Biochemist: The target is a plasmid stabilization protein, with this sequence: MTYSFHPDAEVELNASVDYYQECKDGLGAEFAYEVQKTIQRILEYPTAWQKLDEEIRRCLTNRFPFGIIYYQRDNEIIILAVMQLHRKPNYWKERKI

The starting design is a 74-residue minibinder: DAERERRRQIIQIINFFAQFLRILFRLLRKAKRRREEGDESAEEAIREIEEAISRMRSMMLSMLEQVLDSAEEQ

Predicted starting complex, target first:
């Protein structure tokens, strides 16, 4: 099972890491670690997490108000968003081609 | 075959963790720059980021060991 980040999801990851690091020293590193652990669970159990529509799922982080939005195509998990849960729903839909 | 698949898994694990390690090293460089500029509070940030890097490396090694161990039976 492989994975990839949509470029906009990678931007979201880096921006959120920087935001948390500005809030408190070390918190950005904790956020990055939490996102990595969440993606690891997706790769281990790709179908275990809440469906948002026919193909797209969301796996929540444990410590932060974020969800990892993804779908699976063949042998690949595509990370569509590193989404702050208070954002407009479905803003990432145009990323799926 | 199984050997080609295992090599693919190893590369994927390395690439996955490399992405996150790059983020952590970027944070570390920024914190070290703050220390050089006289921000004494940056010492705690450096320590915490270095701990995160250590945990990330340990997790990567654990996953690589699982792939290698599963190849030893047969």
């Amino acid at each position: 099972m492989t994975y990839s980040f949509h470029p906009d999801a990678e931007v979201e990851l880096n921006a959120s890491v920087d935001y948390y690091q500005e809030c408190k020293d070390g918190l950005g590193a904790e956020f990055a670690y939490e996102v990595q652990k969440t993606i690891q669970r997706i790769l281990e159990y790709p179908t275990a997490w809440q469906k948002l529509d026919e193909e797209i799922r969301r796996c929540l982080t444990n410590r932060f108000p974020f969800g990892i939005i993804y779908y699976q195509r063949d042998n690949e998990i595509i990370i569509l968003a590193v989404m702050q849960l208070h954002r407009k729903p479905n803003y990432w839909k145009e990323r799926k081609i | 075959d199984a050997e080609r698949e295992r090599r693919r898994q190893i590369i994927q694990i390395i690439n996955f963790f490399a992405q996150f390690l790059r983020i952590l090293f970027r944070l570390l460089r920024k914190a070290k720059r703050r220390r050089e500029e006289g921000d004494e509070s940056a010492e705690e940030a450096i320590r915490e980021i270095e701990e995160a890097i250590s945990r990330m490396r340990s997790m990567m090694l654990s996953m690589l060991e699982q792939v290698l161990d599963s190849a030893e039976e047969q």

Where does it sit?

Structural biologist: Its two helices lie across a mostly helical site. The target offers hydrophobic L13, V17, A29 and I39, aromatic Y33, charged residues such as D18 and D25, and a strand carrying Y3 and F5. All structures and binding effects here are computed, so experiments might show something different.

Biochemist: What happens with R to D at position 26, E to L at position 48 and R to Q at position 55?

Structural biologist: Predicted binding is weaker. In helix 1, binder R26 hydrogen-bonds to target N14 and forms a salt bridge with D18; aspartate loses these links and may be repelled by D18. In helix 2, the leucine still meets target G26, and the glutamine adds a hydrogen bond to target Y33. The starting design stays as the parent sequence, the best so far, on which each mutant is built.

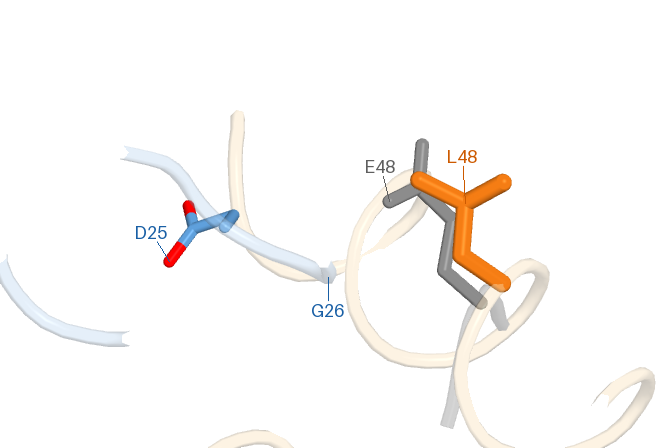
E to L at position 48 near target D25 and G26, with the old side chain gray, the new one orange and target residues blue. Each close-up shows one of several predicted models, with close polar atoms joined by dashes; some don't hold up in repeat predictions, and the text doesn't count them.

Biochemist: And Q to K at position 12, L to M at position 27 and A to V at position 45?

Structural biologist: This mutant comes out far behind in the prediction. The original residues touch target T2, the patch of V17, Q21, G28 and A29, and D25, respectively. The mutant cannot be placed reliably on the target, so there are no new contacts to explain the loss.

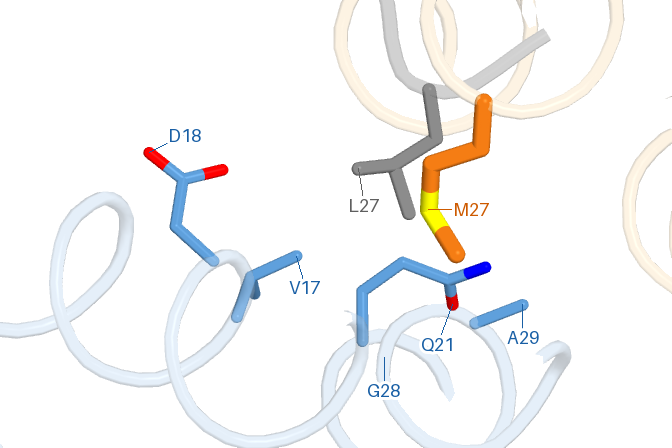
L to M at position 27, with target V17, Q21, G28 and A29.

Biochemist: What about I to V at position 23, R to I at position 34 and M to L at position 59?

Structural biologist: The modelled interface deteriorates. The shorter valine keeps target V17 but loses L13, the isoleucine gives up a salt bridge to target D25, and the leucine only grazes target Y33, where methionine rested. Binder Q19 also loses its hydrogen bond to target Y3. Any of these losses could contribute.

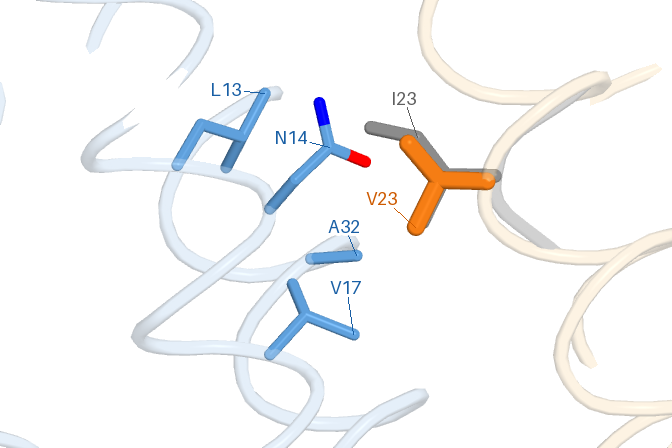
I to V at position 23, with target L13 and V17.

Biochemist: How about F to M at position 16, F to D at position 17 and E to D at position 48?

Structural biologist: Together they are predicted to diminish binding. Methionine keeps target Y3, Q36 and I39 but loses Q40. Binder D17 gains a hydrogen bond to target Q36, while binder D48 loses target G26 and binder Q19 its bond to target Y3. The new polar link apparently cannot offset the losses.

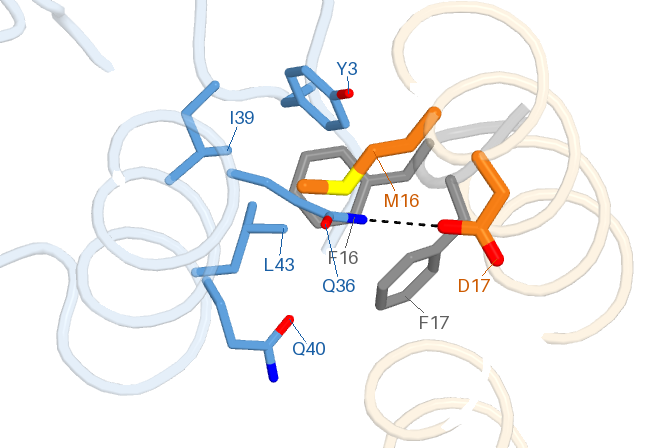
F to M at position 16 and F to D at position 17, with target Y3, Q36, I39 and Q40.

Biochemist: And R to Y at position 26 with M to F at position 59?

Structural biologist: Predicted binding is much weaker. Tyrosine merely brushes target D18, without arginine's salt bridge or its hydrogen bond to target N14. Phenylalanine lies against target Q36 and Q40 instead of Y33. The lost charge pairing is a plausible cause, though the bulkier residue at 59 could also matter.

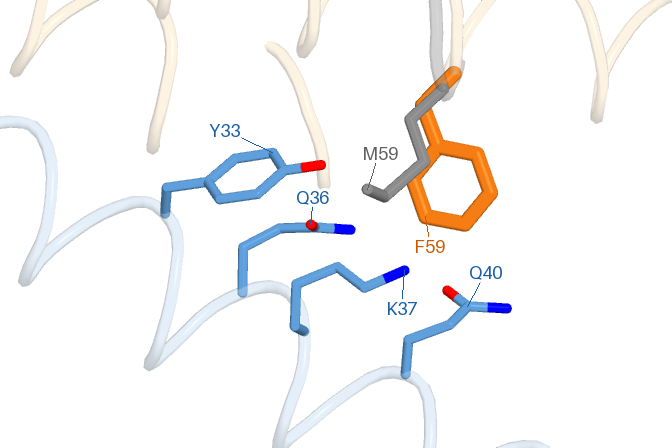
M to F at position 59, with target Y33, Q36 and Q40.

Biochemist: What comes of F to M at position 16 with I to L at position 23?

Structural biologist: The prediction is about level, so the parent sequence stays. Methionine shifts toward target T2 and L43 and makes a backbone hydrogen bond with Y3, while leucine retains target L13 and V17. Binder Q19 switches its hydrogen bond from target Y3 to E10, and binder L27 loses target Q21 and G28. Gains and losses may cancel.

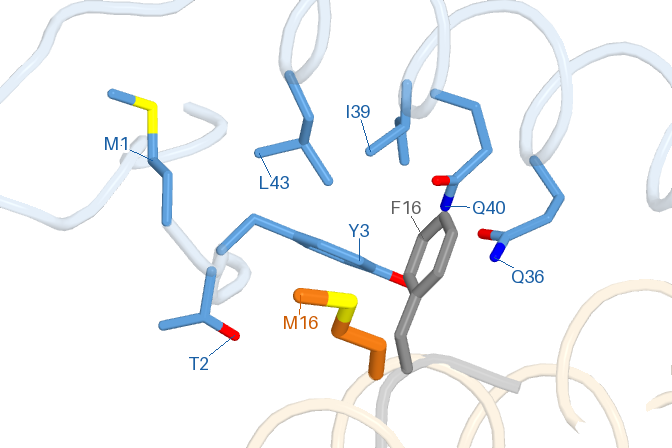
F to M at position 16, with target T2, Y3 and L43.

Biochemist: And L to R at position 27 with I to M at position 49?

Structural biologist: It is predicted to bind far more weakly. Binder L27 normally covers the target patch around V17 and A29, while binder I49 skims target Q21 and A29. No dependable arrangement emerges for the mutant, so a poor fit of charge against that largely nonpolar patch is only a guess.

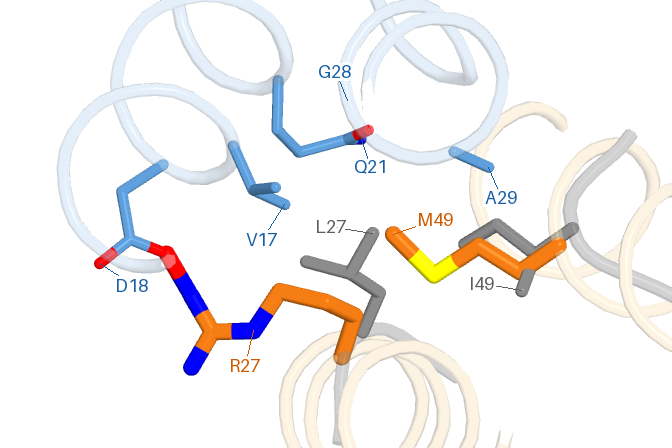
L to R at position 27 and I to M at position 49, with target V17, Q21 and A29.

Biochemist: What about E to R at position 44, A to M at position 52 and M to Q at position 63?

Structural biologist: This mutant comes out ahead in the prediction and becomes the parent sequence. In helix 2, alanine hardly reaches target A29, whereas methionine extends across A29, E30 and Y33. Position 44 still lacks a lasting contact, and position 63 still only grazes target Q40. Filling space at 52 is the likeliest explanation, although that edit is not isolated.

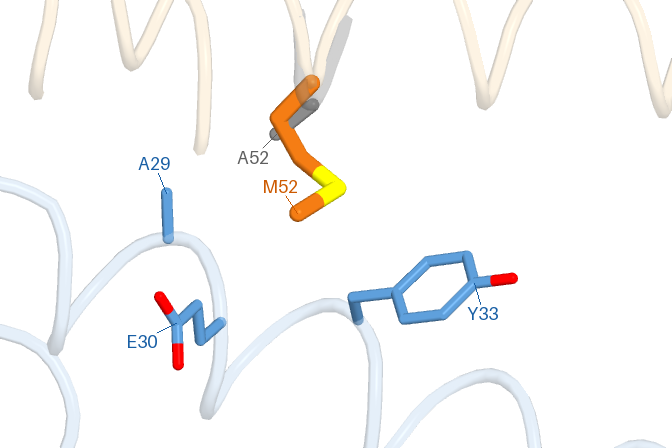
A to M at position 52, with target A29, E30 and Y33.

Biochemist: How does F to L at position 16 fare with R to K at position 55?

Structural biologist: Predicted binding is essentially unchanged, and neither edit is kept. Leucine retains target Y3, Q36, I39 and Q40 but loses L43. Lysine lies against target Y33 as arginine does, and binder M59 picks up target K37. Similar chemistry seems to serve at both positions.

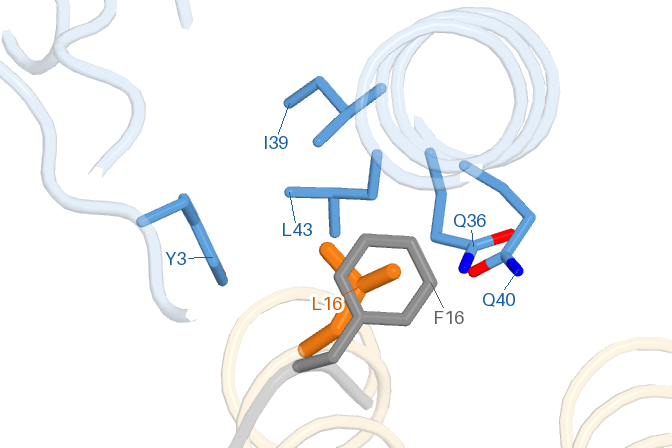
F to L at position 16, with target Y3, I39 and L43.

Biochemist: And Q to E at position 12, N to R at position 15 and E to K at position 48?

Structural biologist: The modelled interface improves, and all three edits join the parent sequence. Position 12 stays against target T2, while arginine turns a glancing contact with target Y3 into a hydrogen bond to its backbone. At 48, glutamate only skims target D25 and G26; lysine rests on G26 and forms a salt bridge with target E30. Binder I49 also settles against target A29. A positive charge plausibly suits this acidic neighbourhood, but the credit may be shared.

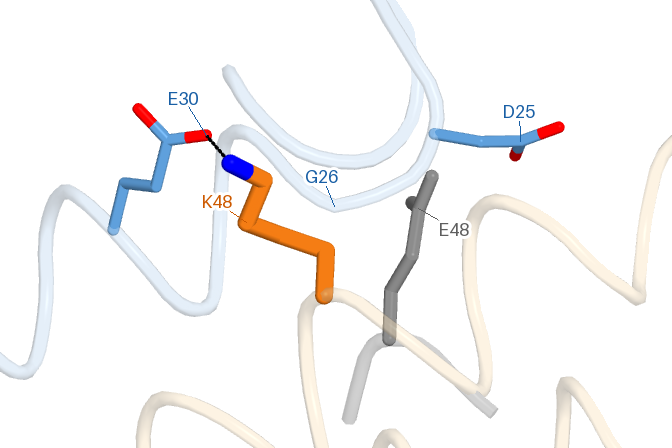
E to K at position 48, with target D25, G26 and E30.

Biochemist: What happens with F to R at position 16 and K to E at position 48?

Structural biologist: The mutant roughly ties in the prediction, so the parent sequence stands. Arginine keeps target Y3 and L43 but loses Q36, I39 and Q40, and glutamate gives up the bridge to target E30. Binder M59 gains target K37, yet the contacts do not really explain the tie. It cautions against calling binder F16 or K48 essential.

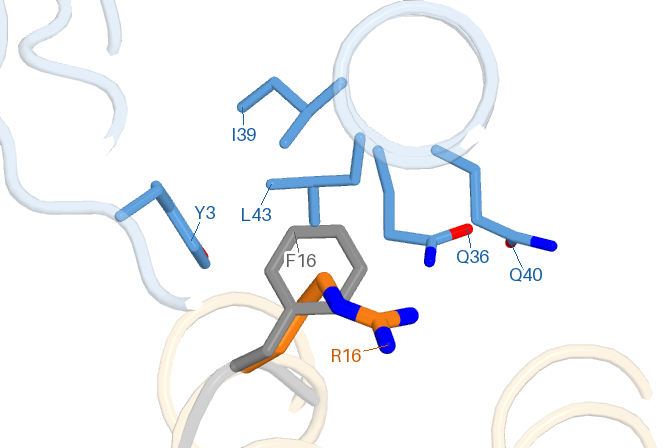
F to R at position 16, with target Y3, Q36, I39 and L43.

Biochemist: And Q to R at position 19 with M to D at position 59?

Structural biologist: They are predicted to boost binding, and both are carried forward. Arginine preserves glutamine's hydrogen bond to target Y3 and contact with F5, adding a salt bridge to target E10. Aspartate replaces methionine's packing against target Y33 with a hydrogen bond and pairs with target K37. Binder F20 loses target F5 and I39, but matching charges at either or both positions may outweigh that.

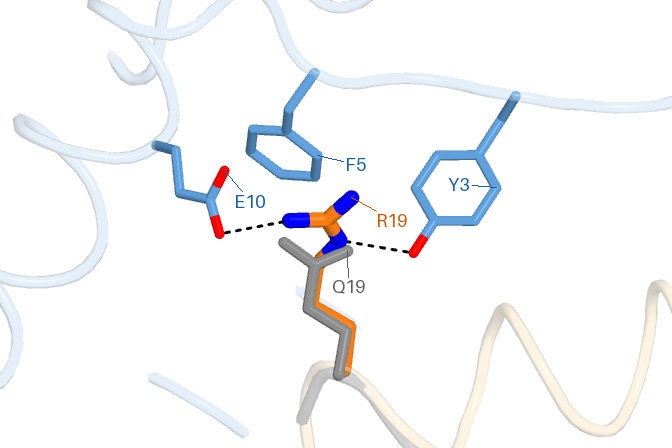
Q to R at position 19, with target Y3, F5 and E10.

Biochemist: What about F to L at position 16, R to Y at position 19 and S to A at position 62?

Structural biologist: Predicted binding holds steady, and the edits are left behind. Leucine loses target Q36 and L43. Tyrosine leaves target Y3, lies against F5 and L13, and hydrogen-bonds to E10 in place of the salt bridge. Position 62 makes no lasting contact either way. Binder K48 loses its bridge to target E30, perhaps offset by new hydrogen bonds from binder E12 and R15 to target T2.

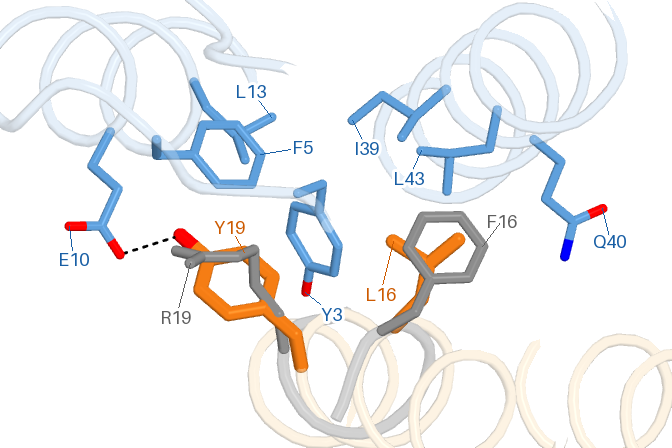
F to L at position 16 and R to Y at position 19, with target Y3, F5, E10 and I39.

Biochemist: And R to Y at position 19, I to V at position 49 and R to K at position 55?

Structural biologist: This comes out about even in the prediction, leaving the parent sequence in place. Tyrosine again trades the bridge to target E10 for a hydrogen bond and ring packing, apparently a fair exchange. Valine only brushes target A29, lysine keeps target Y33, and binder R44 gains a salt bridge to target D25.

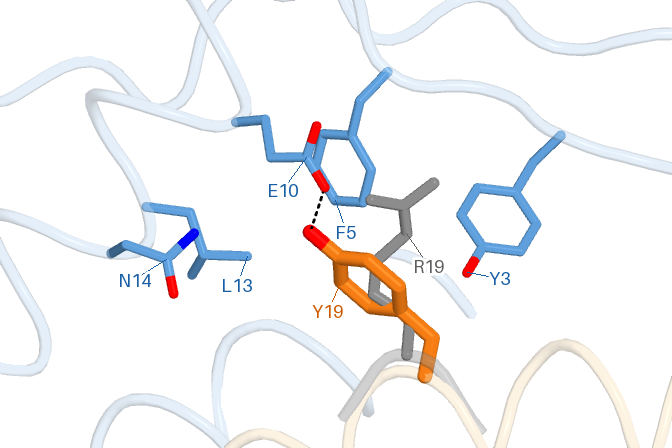
R to Y at position 19, with target F5, E10 and L13.

Biochemist: How about R to Y at position 19, E to G at position 37 and I to V at position 49?

Structural biologist: The modelled interface is about as good as before, and nothing is adopted. Tyrosine makes the same exchange, valine keeps isoleucine's contact with target A29, and binder F20 regains target I39. Glycine can destabilize a helix, but no net cost shows here, and position 37 has no stable target partner before or after.

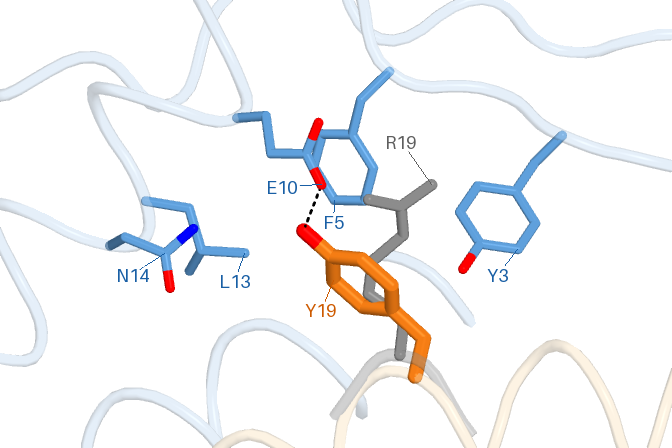
R to Y at position 19, with target Y3, F5, E10 and L13.

Biochemist: And R to Q at position 15, L to H at position 27 and R to E at position 55?

Structural biologist: That mutant is predicted to bind more weakly and is dropped. Position 15 only grazes target Y3 in both the parent sequence and the mutant, and position 55 keeps target Y33. Histidine retains target V17 and Q21 and hydrogen-bonds to D18, but loses G28 and A29. Binder M56 also loses target Q36. A polar ring may fit the patch less well than leucine, though the other edits could contribute.

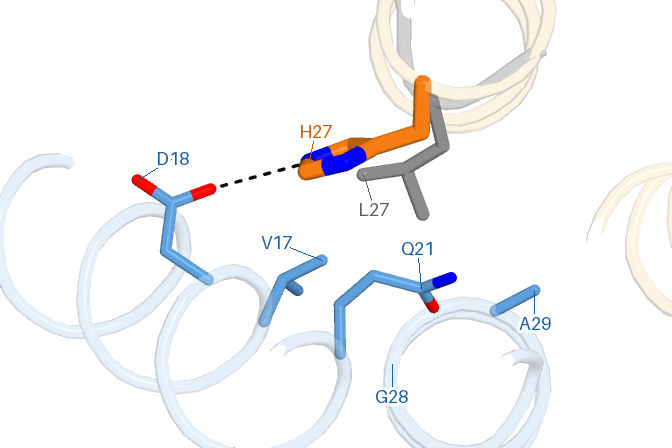
L to H at position 27, with target V17, D18, Q21, G28 and A29.

Biochemist: Which design is best overall?

Structural biologist: The one carrying binder E12, R15, R19, R44, K48, M52, D59 and Q63, which comes out far ahead of the start in the prediction. Its sequence is: DAERERRRQIIEIIRFFARFLRILFRLLRKAKRRREEGDESAERAIRKIEEMISRMRSDMLSQLEQVLDSAEEQ

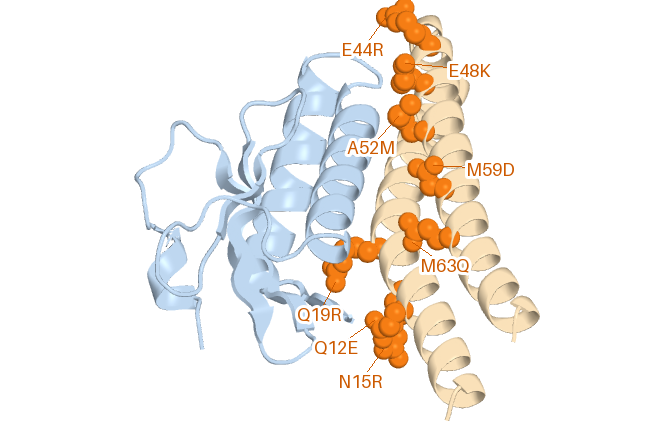
The whole final complex, with the target pale blue, the binder pale orange and side chains that differ from the start as orange spheres.

Biochemist: So what does this target want from a binder?

Structural biologist: The predictions favor a hydrophobic face bordered by matching charges. On helix 1, binder F16, F20, I23, L24 and L27 cover the target from Y3 and I39 across to V17 and A29. On helix 2, they favor long side chains, binder M52 and M56, against target Y33. Around these, binder R19, R26, R34, K48 and D59 pair with target E10, D18, D25, E30 and K37, respectively.

Position 16 appears tolerant, tyrosine can serve at 19, and the bridge from 48 seems dispensable. The predictions argue against replacing binder L27, even with methionine, or R26, and more tentatively against shortening I23 or removing R34. Those edits always come with others, so each warning remains an inference.